Shaping a nanobody against a RelE/ParE family toxin

The binder covers a patch of a type II toxin-antitoxin system RelE/ParE family toxin where a strand lies beside helices. The patch has a hydrophobic middle, with lysine and arginines at one edge and a glutamate at another.

Target sequence: MSRCTVNFTRAALKELNKPDKPLRRRILAAITLLEENPRPDGVKKLAGDENAWRIRIEDYRVLYEIHDGKLLVVIFRAAHRREVYRGR

Starting nanobody: QVQLVETGGGLVQPGGSLRLSCTASGFSFIIYRMNWVRQAPGKGLEWLSGIIIIFDDISYADSVKGRFTISRDNAKNTLYLQMNSLQPDDTAVYFCARSLYADDDDPNPGIPYWGQGTQVTVSS

This is the structural model for those sequences.
């Protein structure tokens, strides 16, 4: 049924626990959609990286890799937009 | 092909204990809310407990709080329900169910994602 497995780095798990409960639930809801479609409408491939994709949930950004051959999505960041970009 | 398979039901005397298991496959276990629900003879569905796996965010219905404990083993994709101090009115078919996390106020998971159930009978 599911086309992709969604996994998380330890860093992403820690970051996902920081927002308040309503927000982290909305972030998780958006992540569950990646199981069926790892490239949803509104996704952006990040410049300069060969396998880094981003979805937005309010002021938060979820960054992930897509491994099509393994049917695998690996979430490696889930942070406020001020924290997710380089240097800040 | 989401599959949920409950095991561990049986006949137990009042005051006894049982541990139910639910083995999940066909989806990324960690990202969902998993639930235990029961249906007593002649009654509707009663939500008992849920866990948002990734956050270890656990809730219980008042009717079972203190007697039942939900837990899981992520490596085995398995959900558990430890049931203590069982009484005859706990007699039911027990189901595990997967719900979409986004709707955390909906104890009715829309039941397209639940198992066949396991019978628990509490009788002397």
């Amino acid at each position: 049924m599911s086309r992709c497995t969604v996994n998380f780095t330890r860093a992403a798990l820690k970051e996902l626990n920081k927002p308040d409960k309503p927000l982290r639930r909305r972030i998780l809801a958006a992540i569950t959609l990646l199981e069926e479609n790892p490239r949803p409408d509104g996704v952006k491939k990040l410049a300069g990286d060969e396998n880094a994709w981003r979805i937005r949930i309010e002021d938060y950004r979820v960054l992930y890799e897509i491994h099509d051959g393994k049917l695998l999505v690996v979430i490696f960041r889930a942070a406020h937009r001020r924290e997710v970009y380089r240097g800040r | 092909q989401v599959q949920l398979v409950e095991t561990g039901g049986g006949l137990v005397q009042p005051g006894g204990s049982l541990r139910l298991s639910c083995t999940a496959s066909g989806f990324s276990f960690i990202i969902y809310r998993m639930n235990w629900v029961r249906q007593a003879p002649g009654k509707g569905l009663e939500w008992l407990s849920g866990i948002i796996i990734i956050f270890d965010d656990i809730s219980y219905a008042d009717s079972v709080k203190g007697r039942f404990t939900i837990s899981r083993d992520n490596a085995k994709n398995t959900l558990y329900l430890q049931m203590n101090s069982l009484q005859p009115d706990d007699t039911a078919v027990y189901f595990c169910a997967r719900s979409l996390y986004a709707d955390d106020d909906d104890p009715n998971p829309g039941i397209p994602y639940w198992g066949q159930g396991t019978q628990v009978t509490v009788s002397s």

Numbering runs sequentially along each chain rather than following an antibody scheme. However believable they seem, all structures and binding effects here are computed, not measured.

In the starting binder's CDR1 loop, Ser28 and Tyr32 make hydrogen bonds, while Ile30 and Ile31 rest on hydrophobic side chains. CDR2 supplies Ile52, Ile54, Phe55 and Asp57, and CDR3 adds Tyr101 and Asp104. Each variant is built from and compared with the incumbent, the best design so far.

Q: Could Asp57Leu give the binder a tighter hold on the target?

A: No, the predicted hold is looser. Asp57 forms salt bridges with target Lys21, Arg24 and Arg25, and the variant cannot be placed reliably. Leucine is similar in size but uncharged, so it probably leaves that basic cluster without a partner. The starting design stays.

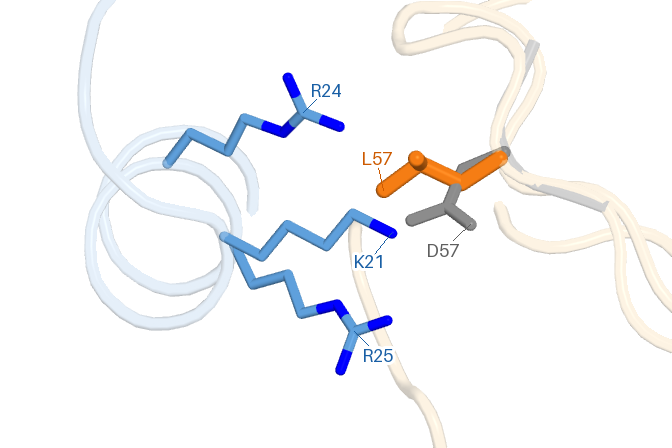
Asp57Leu overlaid on the earlier pose, with the old side chain gray, the new one orange, and target Lys21, Arg24 and Arg25 blue. The close-ups each come from a single predicted structure, whose polar contacts are dashed; only those that persist from model to model count as bonds in the text.

Q: Gain, loss or no change from Phe27Ile/Ile54Val?

A: A large predicted loss. Phe27 only grazes target Glu35, whereas Ile54 sits against target Phe8, Leu13 and Leu28. No dependable binding arrangement emerges. Valine may underfill that hydrophobic site, or Phe27 may support the shape of CDR1.

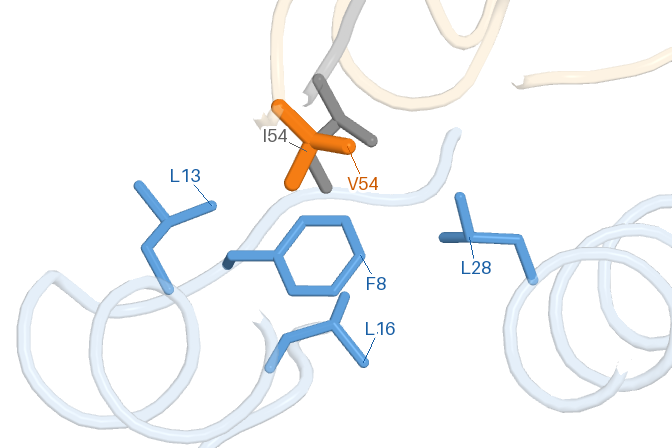
Ile54Val beside target Phe8, Leu13, Leu16 and Leu28.

Q: Does Phe55Tyr confer improved recognition of the target?

A: No, modelled recognition worsens. Phe55 lies against target Leu16, Arg24 and Leu28, and the variant's position is uncertain. Tyrosine adds only a hydroxyl, which may be costly to bury among these largely nonpolar contacts.

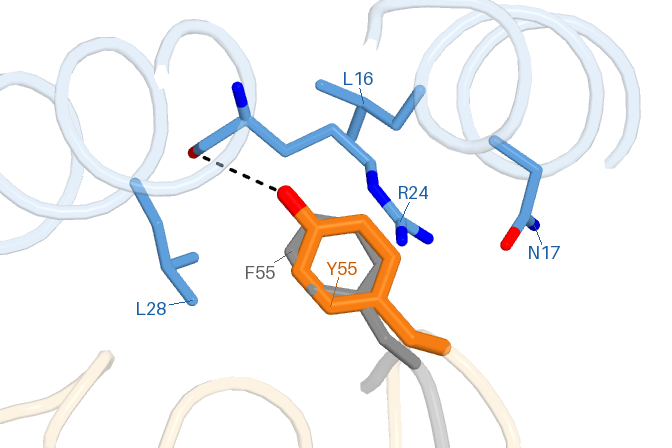
Phe55Tyr with target Leu16, Asn17, Arg24 and Leu28.

Q: Is the interaction with the target likely to be reinforced by Ser28Asn/Ile31Gln/Asp104Trp?

A: No, it is predicted to be badly undermined. Ser28 hydrogen-bonds to the target's Val6 backbone and Glu35, Ile31 nestles among target Val6, Phe8, Leu28 and Thr32, and Asp104 pairs with target Arg25. The variant finds no convincing fit. Polar glutamine in a hydrophobic site is one suspect, though the three effects cannot be separated.

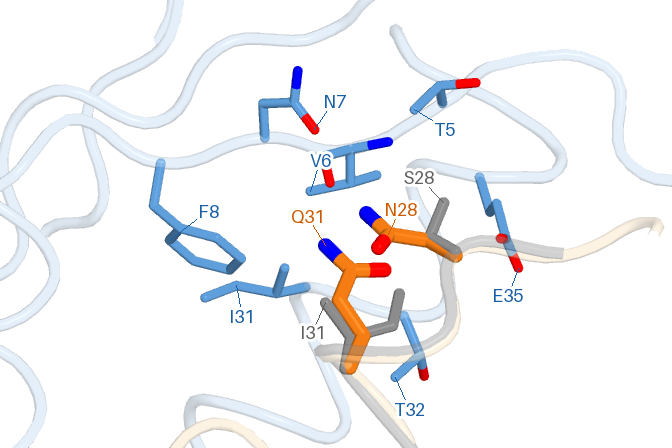
Ser28Asn/Ile31Gln overlaid on the earlier pose, near target Val6, Phe8, Thr32 and Glu35.

Q: Could Tyr32Arg/Asp57Ser/Tyr101Thr tighten the binder's hold?

A: No, a looser hold is expected. Tyr32 touches target Thr32 and hydrogen-bonds to Glu35, while Tyr101 leans on target Leu28. Both rings disappear along with Asp57's charge, and the new contacts are unresolved. Losing that charge may contribute, as Asp57Leu suggests.

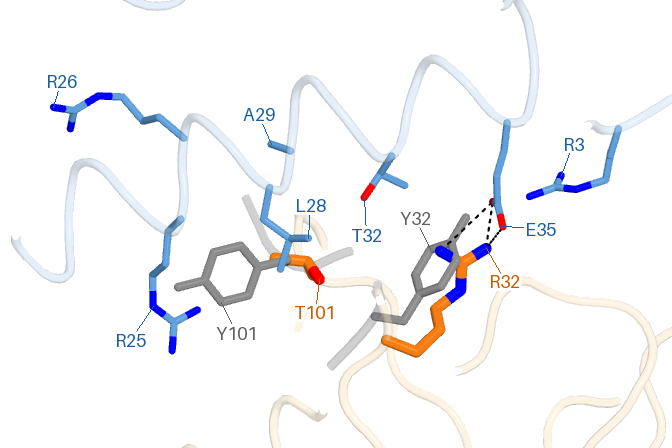
Tyr32Arg/Tyr101Thr near target Arg25, Leu28, Thr32 and Glu35.

Q: Gain, loss or no change from Ser28Phe/Tyr32His?

A: A steep computed loss. Both original residues hydrogen-bond to target Glu35, and the variant has no trustworthy placement. Phenylalanine is bulky and lacks serine's hydroxyl, while histidine has less reach than tyrosine, so this polar network plausibly breaks.

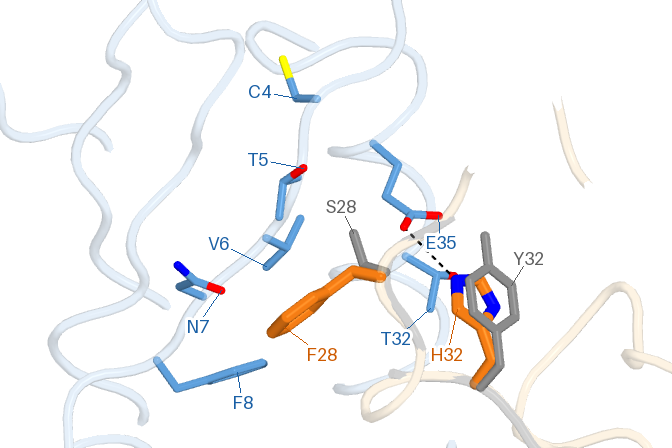
Ser28Phe/Tyr32His beside target Val6, Thr32 and Glu35.

Q: Does Gly26Thr/Phe55Ser/Asp57Met improve recognition of the target?

A: No, recognition is predicted to worsen. Gly26 has no lasting target contact, but Phe55 covers target leucines and Asp57 engages the basic cluster. How the variant would sit is unclear. Removing both a ring and a charge from CDR2 is a reasonable explanation.

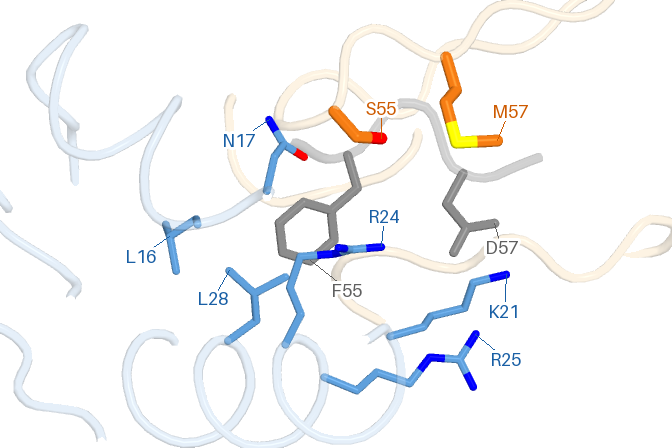
Phe55Ser/Asp57Met with target Leu16, Lys21, Arg24, Arg25 and Leu28.

Q: Is Ser28Met/Ala102Leu likely to reinforce the interaction?

A: No, the modelled interaction is severely undermined. Methionine cannot replace Ser28's hydroxyl in bonding to target Val6 and Glu35. Ala102 has no regular contact to lose, although a larger leucine could crowd its surroundings. Without a reliable complex, the cause stays open.

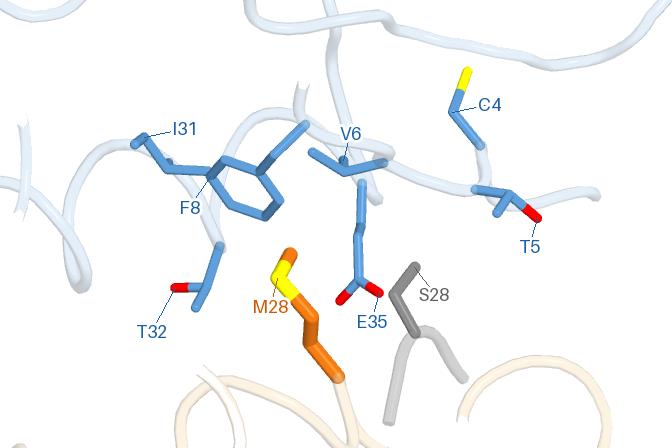
Ser28Met beside target Thr5, Val6 and Glu35.

Q: Could Ile31Lys/Asp104Trp give the binder a firmer grip?

A: No, the predicted grip is far looser. Lysine brings a charge to the site where Ile31 meets target Val6, Phe8 and Leu28, and tryptophan removes the salt bridge to target Arg25. The variant's orientation is doubtful. Burying a charge could be costly, but tryptophan's bulk may also matter.

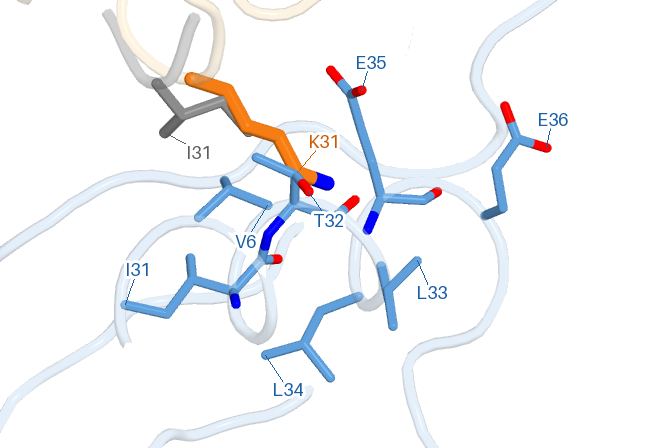
Ile31Lys overlaid on the earlier pose, near target Val6, Thr32 and Glu35.

Q: Gain, loss or no change from Ile30Tyr/Phe55Trp/Asp104Ser?

A: A predicted loss, so the starting design is still the incumbent. Ile30 rests on target Phe8, Phe55 on target Leu16, Arg24 and Leu28, and Asp104 on target Arg25. Their replacements cannot be located with confidence. The two larger aromatic side chains may simply not fit.

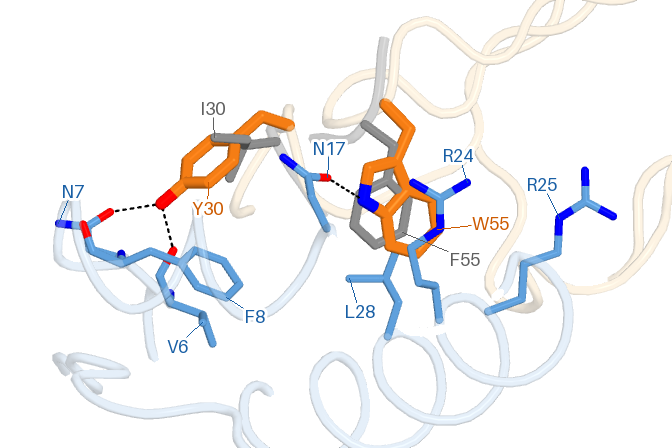
Ile30Tyr/Phe55Trp near target Phe8, Asn17, Arg24 and Leu28.

Q: Does Asp104Val confer improved recognition of the target?

A: Yes, computed recognition improves, and this variant becomes the incumbent. Asp104 both touches target Arg25 and forms a salt bridge with it, whereas Val104 keeps only the packing. That salt bridge therefore seems dispensable, perhaps because an exposed ion pair gains little over contact with water. Losing this charge is thus unlikely to explain the earlier setbacks involving position 104.

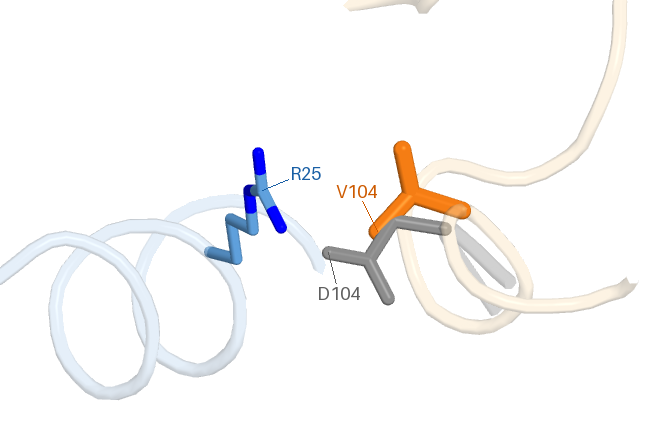
Asp104Val beside target Arg25.

Q: Is the interaction likely to be reinforced by Asp57Glu/Ala102Pro?

A: Yes, it is predicted to be greatly reinforced, and both substitutions join Val104. In the incumbent being replaced, Asp57 pairs with target Lys21 and Arg25. The longer Glu57 lies against Lys21 and forms salt bridges with Arg24 and Arg25. Ala102 merely brushes target Ala29, while Pro102 settles onto target Leu28 and Ala29. Elsewhere, binder Tyr101 gains contact with target Leu33, and Val104 leaves target Arg25. Better reach for the acid and a stiffer CDR3 are both plausible, but neither substitution is tested alone.

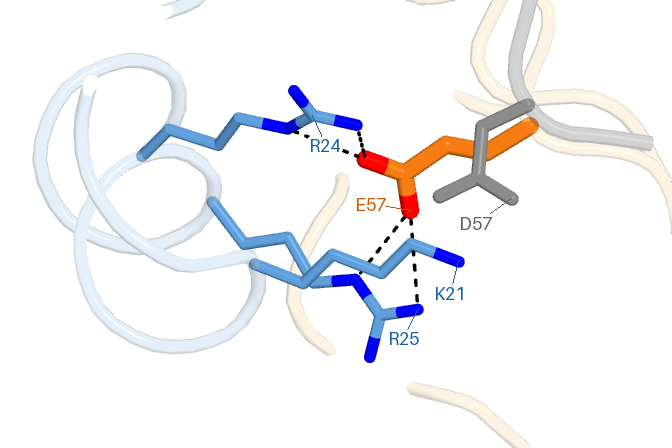
Asp57Glu with target Lys21, Arg24 and Arg25.

Q: Could Phe27Val/Ile31Phe give the binder a tighter hold?

A: No, the modelled hold is much looser. Phe27 skims target Arg3 and Glu35, while Ile31 fits among target Val6, Phe8, Leu28, Thr32 and Glu35. No credible complex results. Phenylalanine may be too large for position 31 despite being hydrophobic, though the loss of Phe27 again clouds the reading.

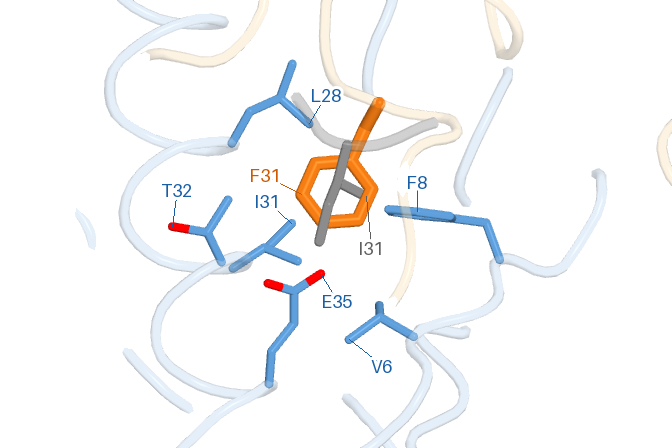
Ile31Phe among target Val6, Phe8, Leu28 and Thr32.

Q: Gain, loss or no change from Ile54Phe/Phe55Pro?

A: A heavy predicted loss. Phe54 keeps isoleucine's contacts with target Phe8, Leu13 and Leu28 and adds Leu16 and Arg24. Pro55, however, retains only target Arg24, giving up Leu16, Asn17 and Leu28. The binder also shifts: its Ser28 gains packing with target Val6 and its Ile30 with target Leu13, but its Ile31 leaves target Leu28 and Glu35, and its Tyr32 leaves target Thr32. The new contacts apparently fail to repay the disruption across both loops.

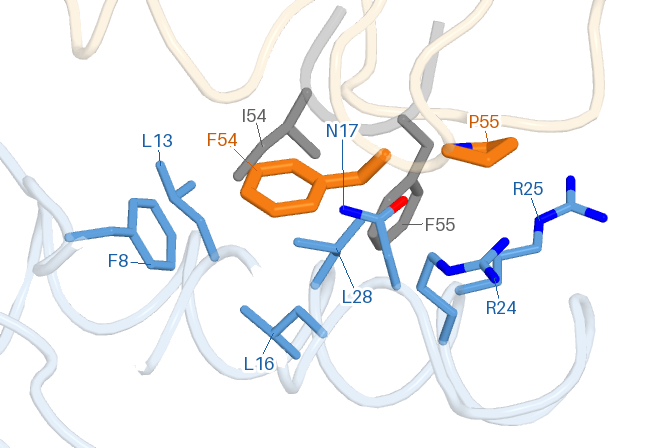
Ile54Phe/Phe55Pro with target Phe8, Leu13, Leu16, Arg24 and Leu28.

Q: Does Arg33Gln/Ile54Tyr improve recognition of the target?

A: No, predicted recognition worsens sharply. Arg33 sits near the like charge of target Arg25, so glutamine might ease repulsion. Tyrosine, though, brings bulk and a hydroxyl to Ile54's site on target Phe8, Leu13 and Leu28. That could outweigh any relief, but the variant's geometry is too uncertain to tell.

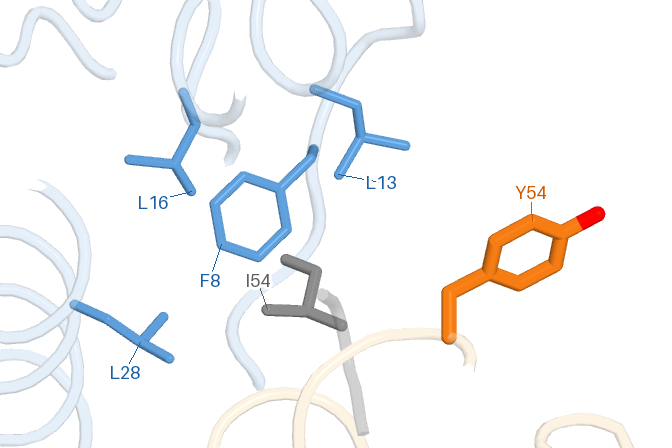
Ile54Tyr overlaid on the earlier pose, near target Phe8, Leu13, Leu16 and Leu28.

Q: Is Tyr32Asn/Phe55Gln likely to reinforce the interaction?

A: No, it is expected to be deeply undermined. Tyr32 engages target Thr32 and Glu35, and Phe55 covers target Leu16, Asn17, Arg24 and Leu28. The variant lacks a well-defined binding mode. Smaller, polar amides probably cannot replace the broad packing of these rings.

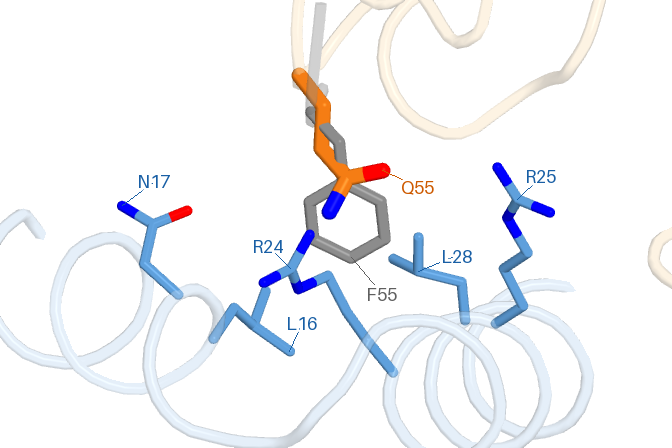
Phe55Gln beside target Leu16, Asn17, Arg24 and Leu28.

Q: Could Ser28Thr/Leu100Lys/Tyr101Arg tighten the hold on the target?

A: Yes, the predicted hold is tighter, and all three substitutions are kept. Thr28 preserves serine's hydrogen bonds to the target's Val6 backbone and Glu35, and its packing moves from Glu35 to Val6. Position 100 has no persistent target contact before or after, and Arg101 gives up tyrosine's contact with target Leu33. Binder Asp103 newly meets target Ala29. Threonine's extra methyl may help, as may an adjustment of CDR3, but the credit cannot be divided.

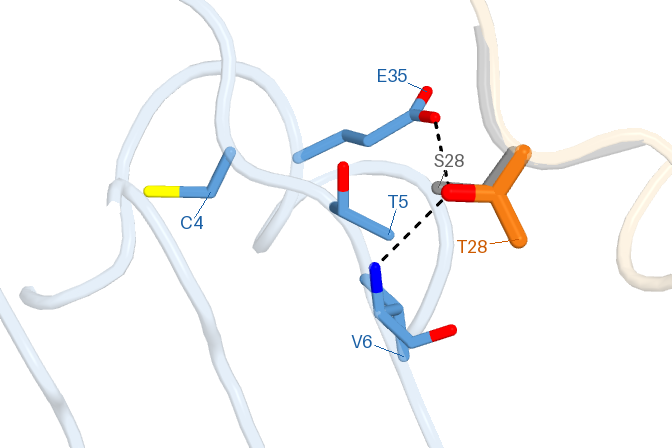
Ser28Thr with target Cys4, Thr5, Val6 and Glu35.

The best design overall carries Ser28Thr/Asp57Glu/Leu100Lys/Tyr101Arg/Ala102Pro/Asp104Val. It is predicted to bind far better than the start, and its interface is modelled with confidence.

Final sequence: QVQLVETGGGLVQPGGSLRLSCTASGFTFIIYRMNWVRQAPGKGLEWLSGIIIIFDEISYADSVKGRFTISRDNAKNTLYLQMNSLQPDDTAVYFCARSKRPDVDDPNPGIPYWGQGTQVTVSS

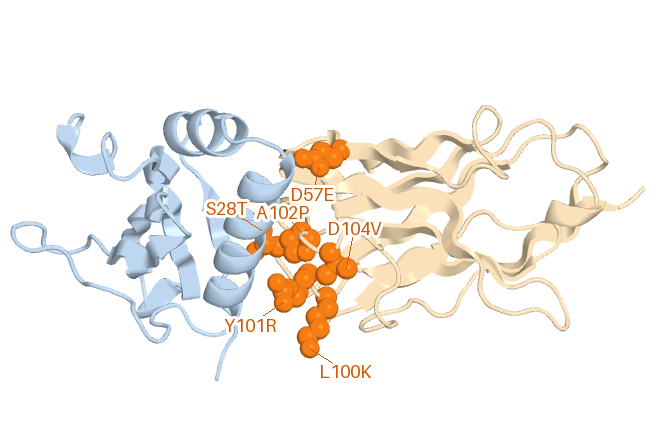
The final complex, with the target pale blue, the binder pale orange and the side chains that differ from the start as orange spheres.

The predictions favor a binder that covers the target's hydrophobic middle with closely fitted nonpolar side chains. Binder Ile30, Ile31, Ile54 and Phe55 together cover target Val6, Phe8, Leu13, Leu16 and Leu28. Every variant altering them fares worse, although only Phe55Tyr is tested alone.

At one edge, they favor a small hydroxyl side chain at binder position 28 and tyrosine at 32, both hydrogen-bonding to target Glu35. At the other, they favor an acid at binder position 57, glutamate in the best design, facing target Lys21, Arg24 and Arg25. CDR3 appears more adaptable. Valine is preferred to aspartate at 104, and in the final model Pro102 rests on target Leu28, Ala29 and Thr32, Asp103 lies along the same helix, and Asp105 pairs with target Arg25.

The predictions argue against adding polarity, charge or bulk to the binder's hydrophobic contacts, shrinking them, removing the hydroxyl at 28 or neutralizing 57. Binder Phe27 also deserves caution despite its slight contact, since both variants that replace it fare much worse, each alongside another substitution.